# Nanobody mutations against a PqqD family protein

The target was a PqqD family protein from Alphaproteobacteria, possibly a single domain of it.

Target sequence: MVTIDTVLVRTDHCLVSEIDNELVMMDVQSGHYFTLDAIGNNIWNRLEQPVRVGDLCVILEQAYAAPLDVITADVLRLLDSMAGEGLVKVAA

Starting nanobody, numbered sequentially along the chain: QVQLQESGGGLVQPGGSLRLSCAASGDVLSILKVGWYRQSPGKQRELVATITSNNFMTHVYSVKGRFTISRENAKNAWYLQMNSLKPEDTGVYYCHAETFSGAESWGQGTQVTVSS

Predicted starting complex, target first:
């Protein structure tokens, strides 16, 4: 379960292609492929290096001009889903 | 609780298309993730595709480029567009919902038969 104090980093076993600011990704280990919309793409790029989820949410609040509590709920849901598919991992 | 009803299955020739629908009723605002699963004769039920409330989508490799999951929020409905169908796609297709509380619901299934 991902929380605002969790430090996450994206996995390195995906082939990634960007189309119209959205991502199509294939996990070479599972054979599954995934799509992320423009917001998910932004989050994926910011997970290249370890980042605390709470800090990520603050950055996204500035980028999308939405309430922090709304952003935090959406980010936590997305990151939990990505973690369940093995696309992100706890870094530390 | 959530109730699911699938429709749109049938008999189709190889290379053909079908669109499966899954209509949800009950506590639909609690739905976190909807998925399509299939069960071929003699095999276990397997994942085909999922979509979350924030549009994170997953498709298994075997359906890459051929199947697309989608949703229509106004109707509380989810779809599986199946193109370029192959005989190995034959099976019973089930809609599955997972709620924010972790509760799960399954539809009764719709038969898809691709005859060569």
């Amino acid at each position: 379960m991902v929380t605002i104090d969790t430090v996450l980093v994206r996995t390195d076993h995906c082939l990634v292609s960007e189309i119209d600011n959205e991502l199509v990704m294939m996990d070479v280990q599972s054979g599954h492929y995934f799509t992320l919309d423009a917001i998910g793409n932004n989050i994926w790029n910011r997970l290249e290096q370890p980042v605390r989820v709470g800090d990520l949410c603050v950055i996204l609040e500035q980028a999308y001009a939405a309430p922090l509590d709304v952003i935090t709920a959406d980010v936590l849901r997305l990151l939990d889903s990505m973690a369940g598919e093995g696309l992100v991992k706890v870094a530390a | 609780q959530v109730q699911l009803q699938e429709s749109g299955g049938g008999l189709v020739q190889p290379g053909g298309s079908l669109r499966l629908s899954c209509a949800a009723s009950g506590d639909v605002l609690s739905i976190l993730k909807v998925g399509w699963y299939r069960q071929s004769p003699g095999k276990q039920r397997e994942l085909v595709a999922t979509i979350t409330s924030n549009n994170f989508m997953t498709h298994v490799y075997s359906v890459k480029g051929r199947f697309t999951i989608s949703r229509e929020n106004a109707k509380n409905a989810w779809y599986l567009q199946m193109n370029s169908l192959k005989p190995e796609d034959t099976g019973v297709y089930y809609c599955h919902a997972e709620t924010f509380s972790g509760a799960e619901s399954w539809g009764q299934g719709t038969q898809v038969t691709v005859s060569s």

All structures and binding outcomes here were predicted by computation, and none was measured experimentally.

## Step 1: L32F

The L32F variant of the binder gained predicted affinity over the starting design. In the binder's CDR1, L32 had made no steady contact, whereas F32 lay against R77 in a target helix. Binder N55 in CDR2 also gained a hydrogen bond and close contact with target D37. The ring may have offered a broad face for the arginine, although the gain could also have come through N55. This variant became the parent, the best design so far and the basis for further mutations.

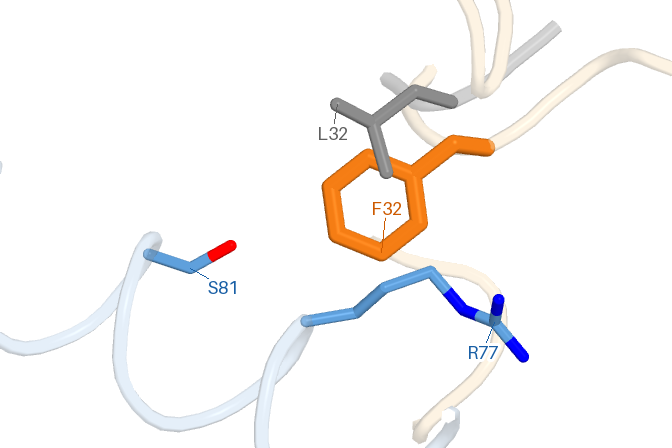
L32F near target R77 and S81, with the old side chain in gray, the new one in orange and target residues in blue. These views use one predicted model apiece and draw its polar contacts as dashes; only those that persist from model to model count as bonds in the text.

## Step 2: F32K+N54S

When F32K+N54S was modeled, the complex was greatly destabilized. In the parent, binder F32 touched target R77, while N54 in CDR2 hydrogen-bonded to the backbone of target D74 and rested against L78. The variant could not be placed with confidence. Lysine might have been repelled by R77, and serine might have been too short to reach the helix, but their effects could not be separated.

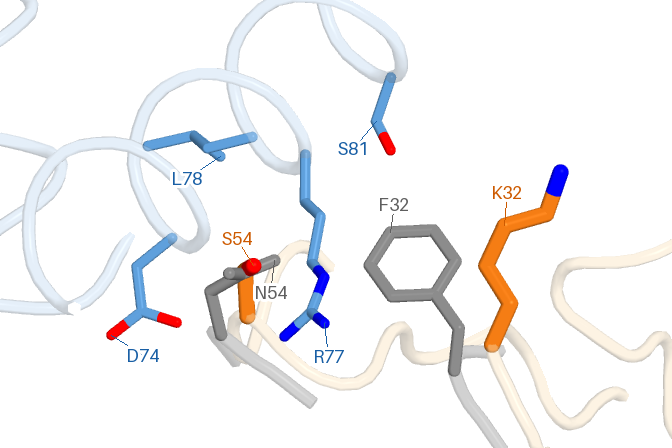
N54S and F32K beside target D74, R77, L78 and S81.

## Step 3: F100Y

Set against the parent, F100Y was about equal in predicted binding. Both rings at this CDR3 position leaned on target R77, and the added hydroxyl found no new partner. The contact seemed to accept either aromatic residue, and F100 was kept.

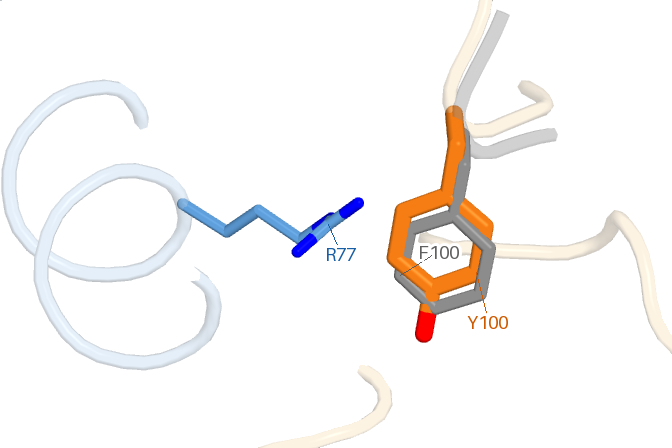
F100Y next to target R77.

## Step 4: F56M

The modeled complex suggested that F56M loosened binding relative to the parent. Binder F56 in CDR2 sat in a largely hydrophobic pocket between a target strand and helix, lined by F34, L36, L78, S81, M82, E85 and L87. Methionine kept most of these neighbors but lost L87. The flexible chain probably filled the pocket less completely than the ring, so F56 stayed.

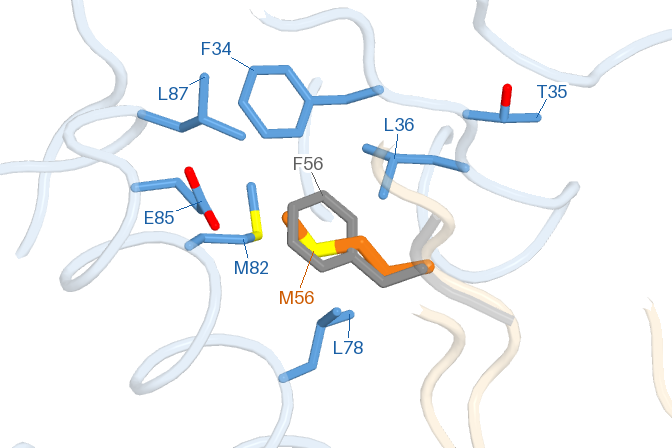
F56M among target F34, L36, L78, M82, E85 and L87.

## Step 5: F56N

Predicted binding after F56N was sharply reduced. No reliable binding arrangement emerged to replace the one built around the binder's phenylalanine. A short, polar amide would probably leave the target pocket underfilled and shed water without finding good hydrogen-bond partners.

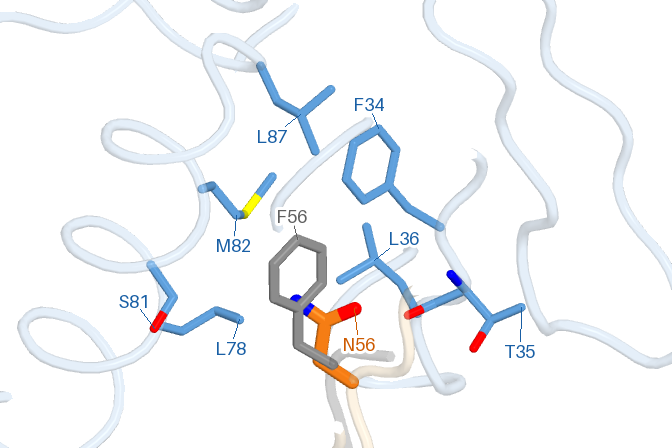
F56N laid onto the parent's pose, near target F34, L36, L78, M82 and L87.

## Step 6: F56H+T58D

The F56H+T58D variant lost a great deal of predicted affinity. Binder F56 had filled the pocket and T58, also in CDR2, had touched target F34, but the variant's position was too uncertain to assign contacts. Histidine is smaller and more polar than phenylalanine, and aspartate brought a negative charge toward a region containing target E85. Either could have contributed.

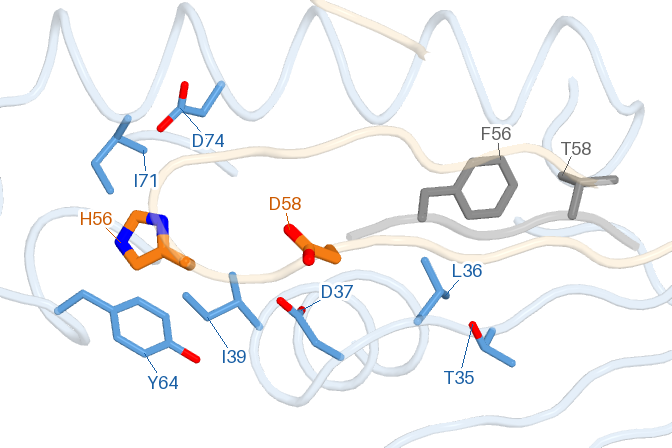
F56H and T58D laid onto the parent's pose, with target residues including T35, L36, D37 and D74.

## Step 7: F32L+F56Y

Modeling F32L+F56Y gave a far less stable complex than the parent. The pair removed the binder ring that met target R77 and added a hydroxyl to the ring in the pocket, and no dependable pose resulted. Leucine at binder position 32 had allowed a defined interface in the starting design, which cast suspicion on tyrosine without isolating it.

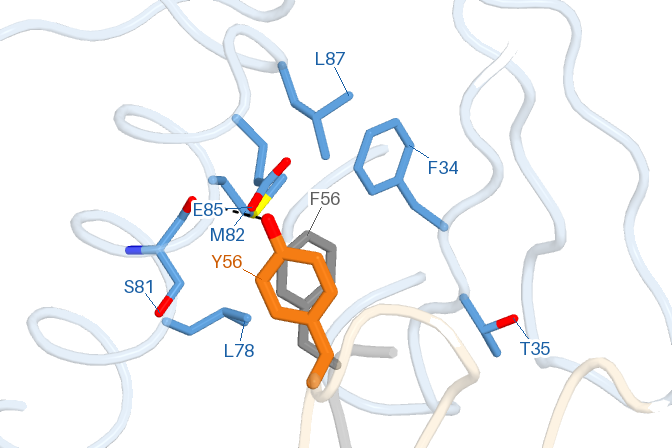
F56Y among target F34, L78, S81, M82, E85 and L87.

## Step 8: N55H

Compared with the parent, N55H was far inferior in predicted binding. Binder N55 had nestled against D37 in a target loop and hydrogen-bonded to it, whereas the histidine variant had no well-defined placement. Histidine can also donate a hydrogen bond, but its bulkier ring may not have matched the geometry of the amide.

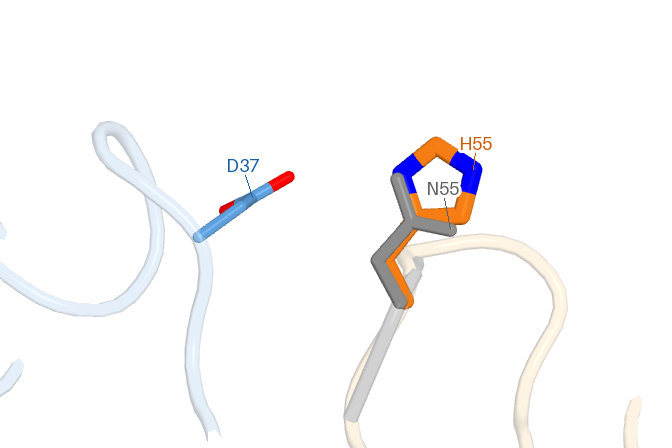
N55H beside target D37.

## Step 9: F56Y

The model indicated that F56Y alone greatly loosened binding. Even with binder F32 present, the parent's pocket contacts gave way to an uncertain pose, so tyrosine was sufficient for a loss like that in step 7. The hydroxyl tolerated at binder position 100 probably lacked room or a polar partner in this more enclosed site.

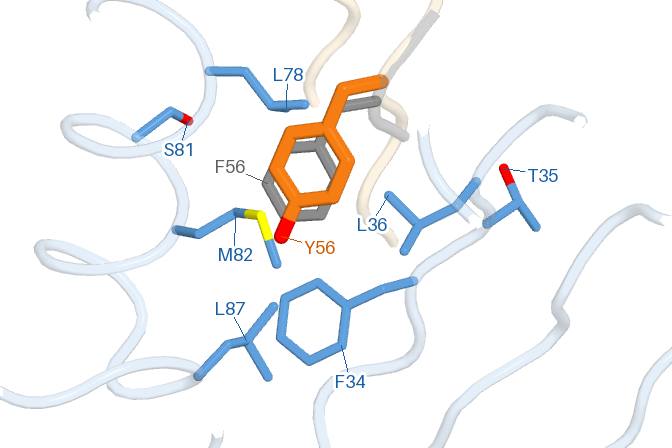
F56Y surrounded by target F34, L36, L78, M82 and L87.

## Step 10: N54Q

Binding after N54Q was predicted to improve. Binder Q54 gave up the asparagine's hydrogen bond to the target D74 backbone and instead lay along D74, R77 and L78. Binder F32 lost its contact with R77 in this model. The extra methylene apparently let glutamine cover more of the helix, outweighing both losses. The variant, carrying L32F+N54Q, became the parent.

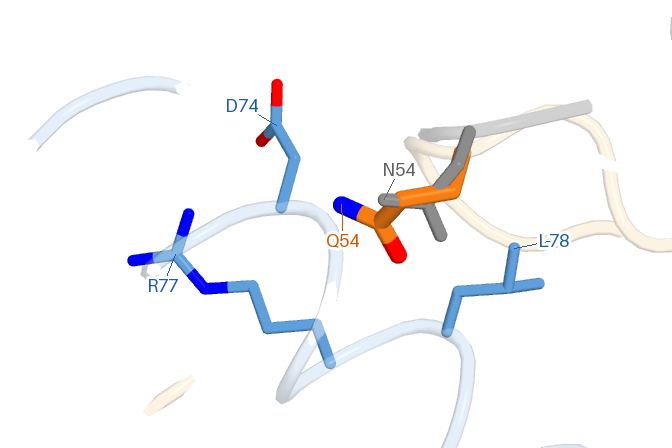
N54Q along target D74, R77 and L78.

## Step 11: M57K+T58K

The M57K+T58K variant gained substantially in predicted affinity. In CDR2, binder K57 preserved methionine's backbone hydrogen bond and close contact with target T35. Binder T58 had touched only target F34, but K58 stretched across H32, F34 and E85 and formed a salt bridge with E85. Y61 in the binder framework also gained a backbone hydrogen bond to target H32.

Lysine plausibly suited position 58 because its hydrocarbon stem could cover aromatic residues while its charged tip met the glutamate. Neither mutation was tested alone, however, so the gain belonged to the pair. Both were carried into the new parent.

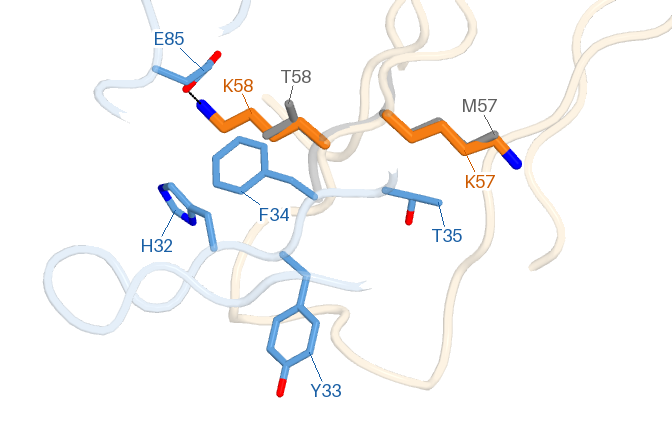
T58K and M57K beside target H32, Y33, F34, T35 and E85.

## Step 12: F32W+K57P

When F32W+K57P was modeled, the complex was severely destabilized. In the parent, binder F32 was again touching target R77 and the K57 backbone was paired with target T35, but the variant had no trustworthy pose. Proline lacks an amide hydrogen and restricts the backbone, so it could have disrupted that pairing. Crowding by the larger tryptophan could not be excluded.

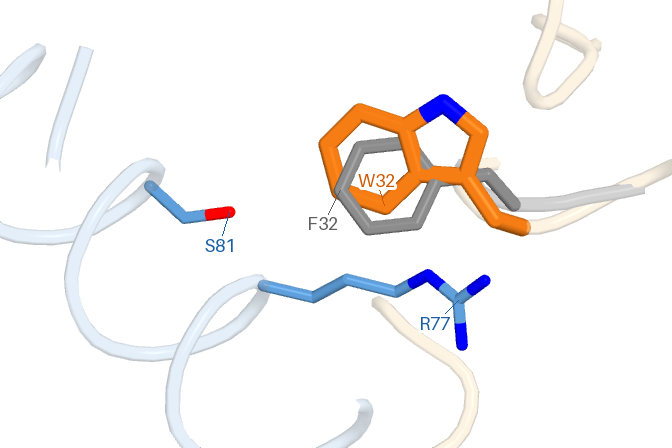
F32W laid onto the parent's pose, near target R77 and S81.

## Step 13: T52A

Against the parent, T52A proved far inferior in predicted binding. Both threonine and alanine at this CDR2 position only grazed target S81, so direct contact did not explain the loss. Elsewhere, binder Q54 lost touch with target R77, binder K57 no longer rested against target T35, and binder Y61 lost its hydrogen bond to target H32. These scattered changes suggested that T52 helped hold CDR2 in shape.

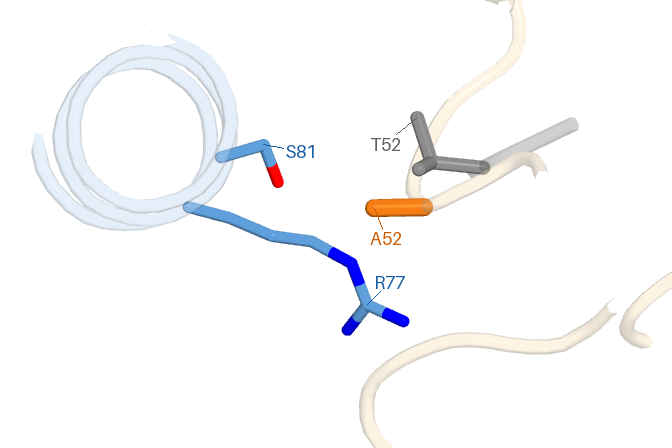
T52A near target R77 and S81.

## Step 14: F32L+F56W

The modeled complex pointed to much looser binding with F32L+F56W. The binder's rings had met target R77 and filled the pocket, respectively, and without them no convincing placement was found. Tryptophan may have been too large for the pocket, though the accompanying reversion to leucine prevented a firm attribution.

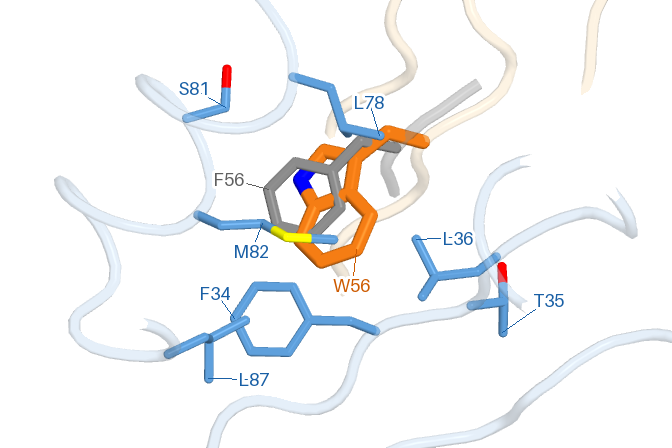
F56W among target F34, L36, L78, M82 and L87.

## Step 15: F32N

Predicted binding after F32N was essentially unchanged. Binder N32 made no steady target contact, so losing the ring's contact with target R77 cost little in this parent. Binder Q54 and F100 also touched that arginine and may have made the ring dispensable. With no gain from the mutation, F32 was retained.

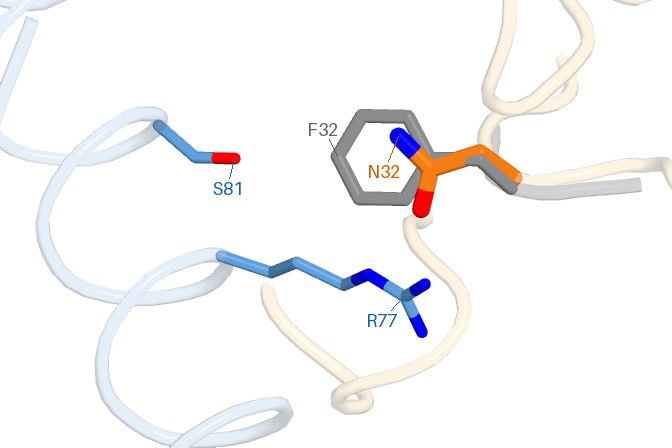
F32N near target R77 and S81.

## Step 16: T52V

The T52V variant lost much of its predicted affinity. Binder T52 had only brushed target S81, yet the valine variant could not be positioned reliably. Valine is close to threonine in size and branching but, like alanine, has no hydroxyl. The two results suggested a structural role for that group, although the target contacts did not reveal one.

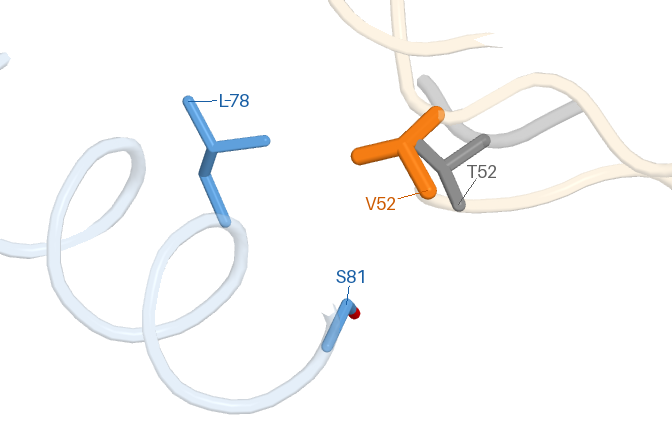
T52V near target L78 and S81.

## Step 17: K57M+K58I

With K57M+K58I modeled, the complex was strongly destabilized. Binder M57 kept the backbone bond and contact with target T35. Binder I58 still touched target H32, F34 and E85 but could not form the salt bridge. Binder Y61 traded its hydrogen bond to target H32 for a backbone bond with G31 and contact with M26.

Covering the same target residues was therefore not enough. The result fitted an important role for the salt bridge, but both lysines had again changed together.

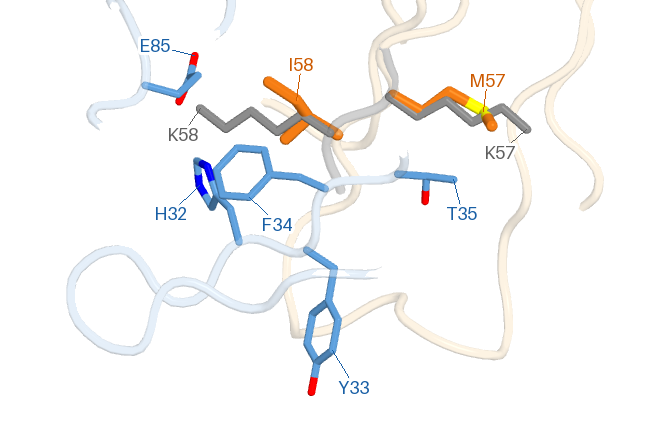
K58I and K57M beside target H32, Y33, F34, T35 and E85.

## Step 18: N55Y

Set against the parent, N55Y was far inferior in predicted binding. Binder N55 had hydrogen-bonded to target D37, and the tyrosine variant yielded no credible pose. As with histidine, a ring was probably too bulky or held its donor in the wrong place, so N55 remained.

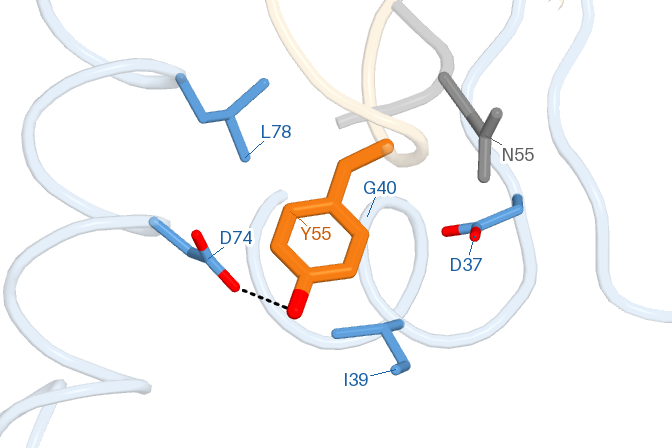
N55Y near target D37, I39, G40, D74 and L78.

## The best design and the target's preferences

The best design came from step 11 and carried L32F+N54Q+M57K+T58K. It had a confidently modeled interface and far better predicted binding than the start.

Final sequence: QVQLQESGGGLVQPGGSLRLSCAASGDVLSIFKVGWYRQSPGKQRELVATITSQNFKKHVYSVKGRFTISRENAKNAWYLQMNSLKPEDTGVYYCHAETFSGAESWGQGTQVTVSS

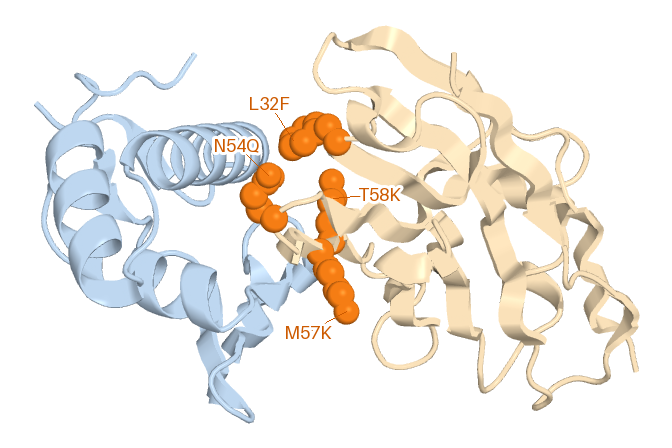
The final complex, with the target in pale blue, the binder in pale orange and side chains that differ from the start as orange spheres.

The predictions favored an interface carried by CDR2, with phenylalanine at binder position 56 in the pocket around target F34, L36, L78, M82 and L87. Methionine was weaker there, and asparagine and tyrosine were far worse. Histidine and tryptophan appeared only in double mutants, both of which fared very poorly.

Around that anchor, the models preferred binder Q54 along the target helix, the compact amide of N55 at target D37, and the K57 and K58 pair, with K58 reaching target E85. Binder positions 57 and 59 paired through their backbones with target T35 and Y33, which argued against proline in this stretch. Binder framework residues V60, Y61 and K64 extended the contact over target G31 to Y33 but were never varied.

The positions facing target R77 from the other loops were more tolerant. Binder position 100 accepted phenylalanine or tyrosine, and F32, although helpful early, could later be replaced by asparagine. The clearest things to avoid, according to the predictions, were polar groups in the pocket, rings at binder position 55, removal of the two lysines together, and loss of the hydroxyl of binder T52, despite how little that residue touched the target.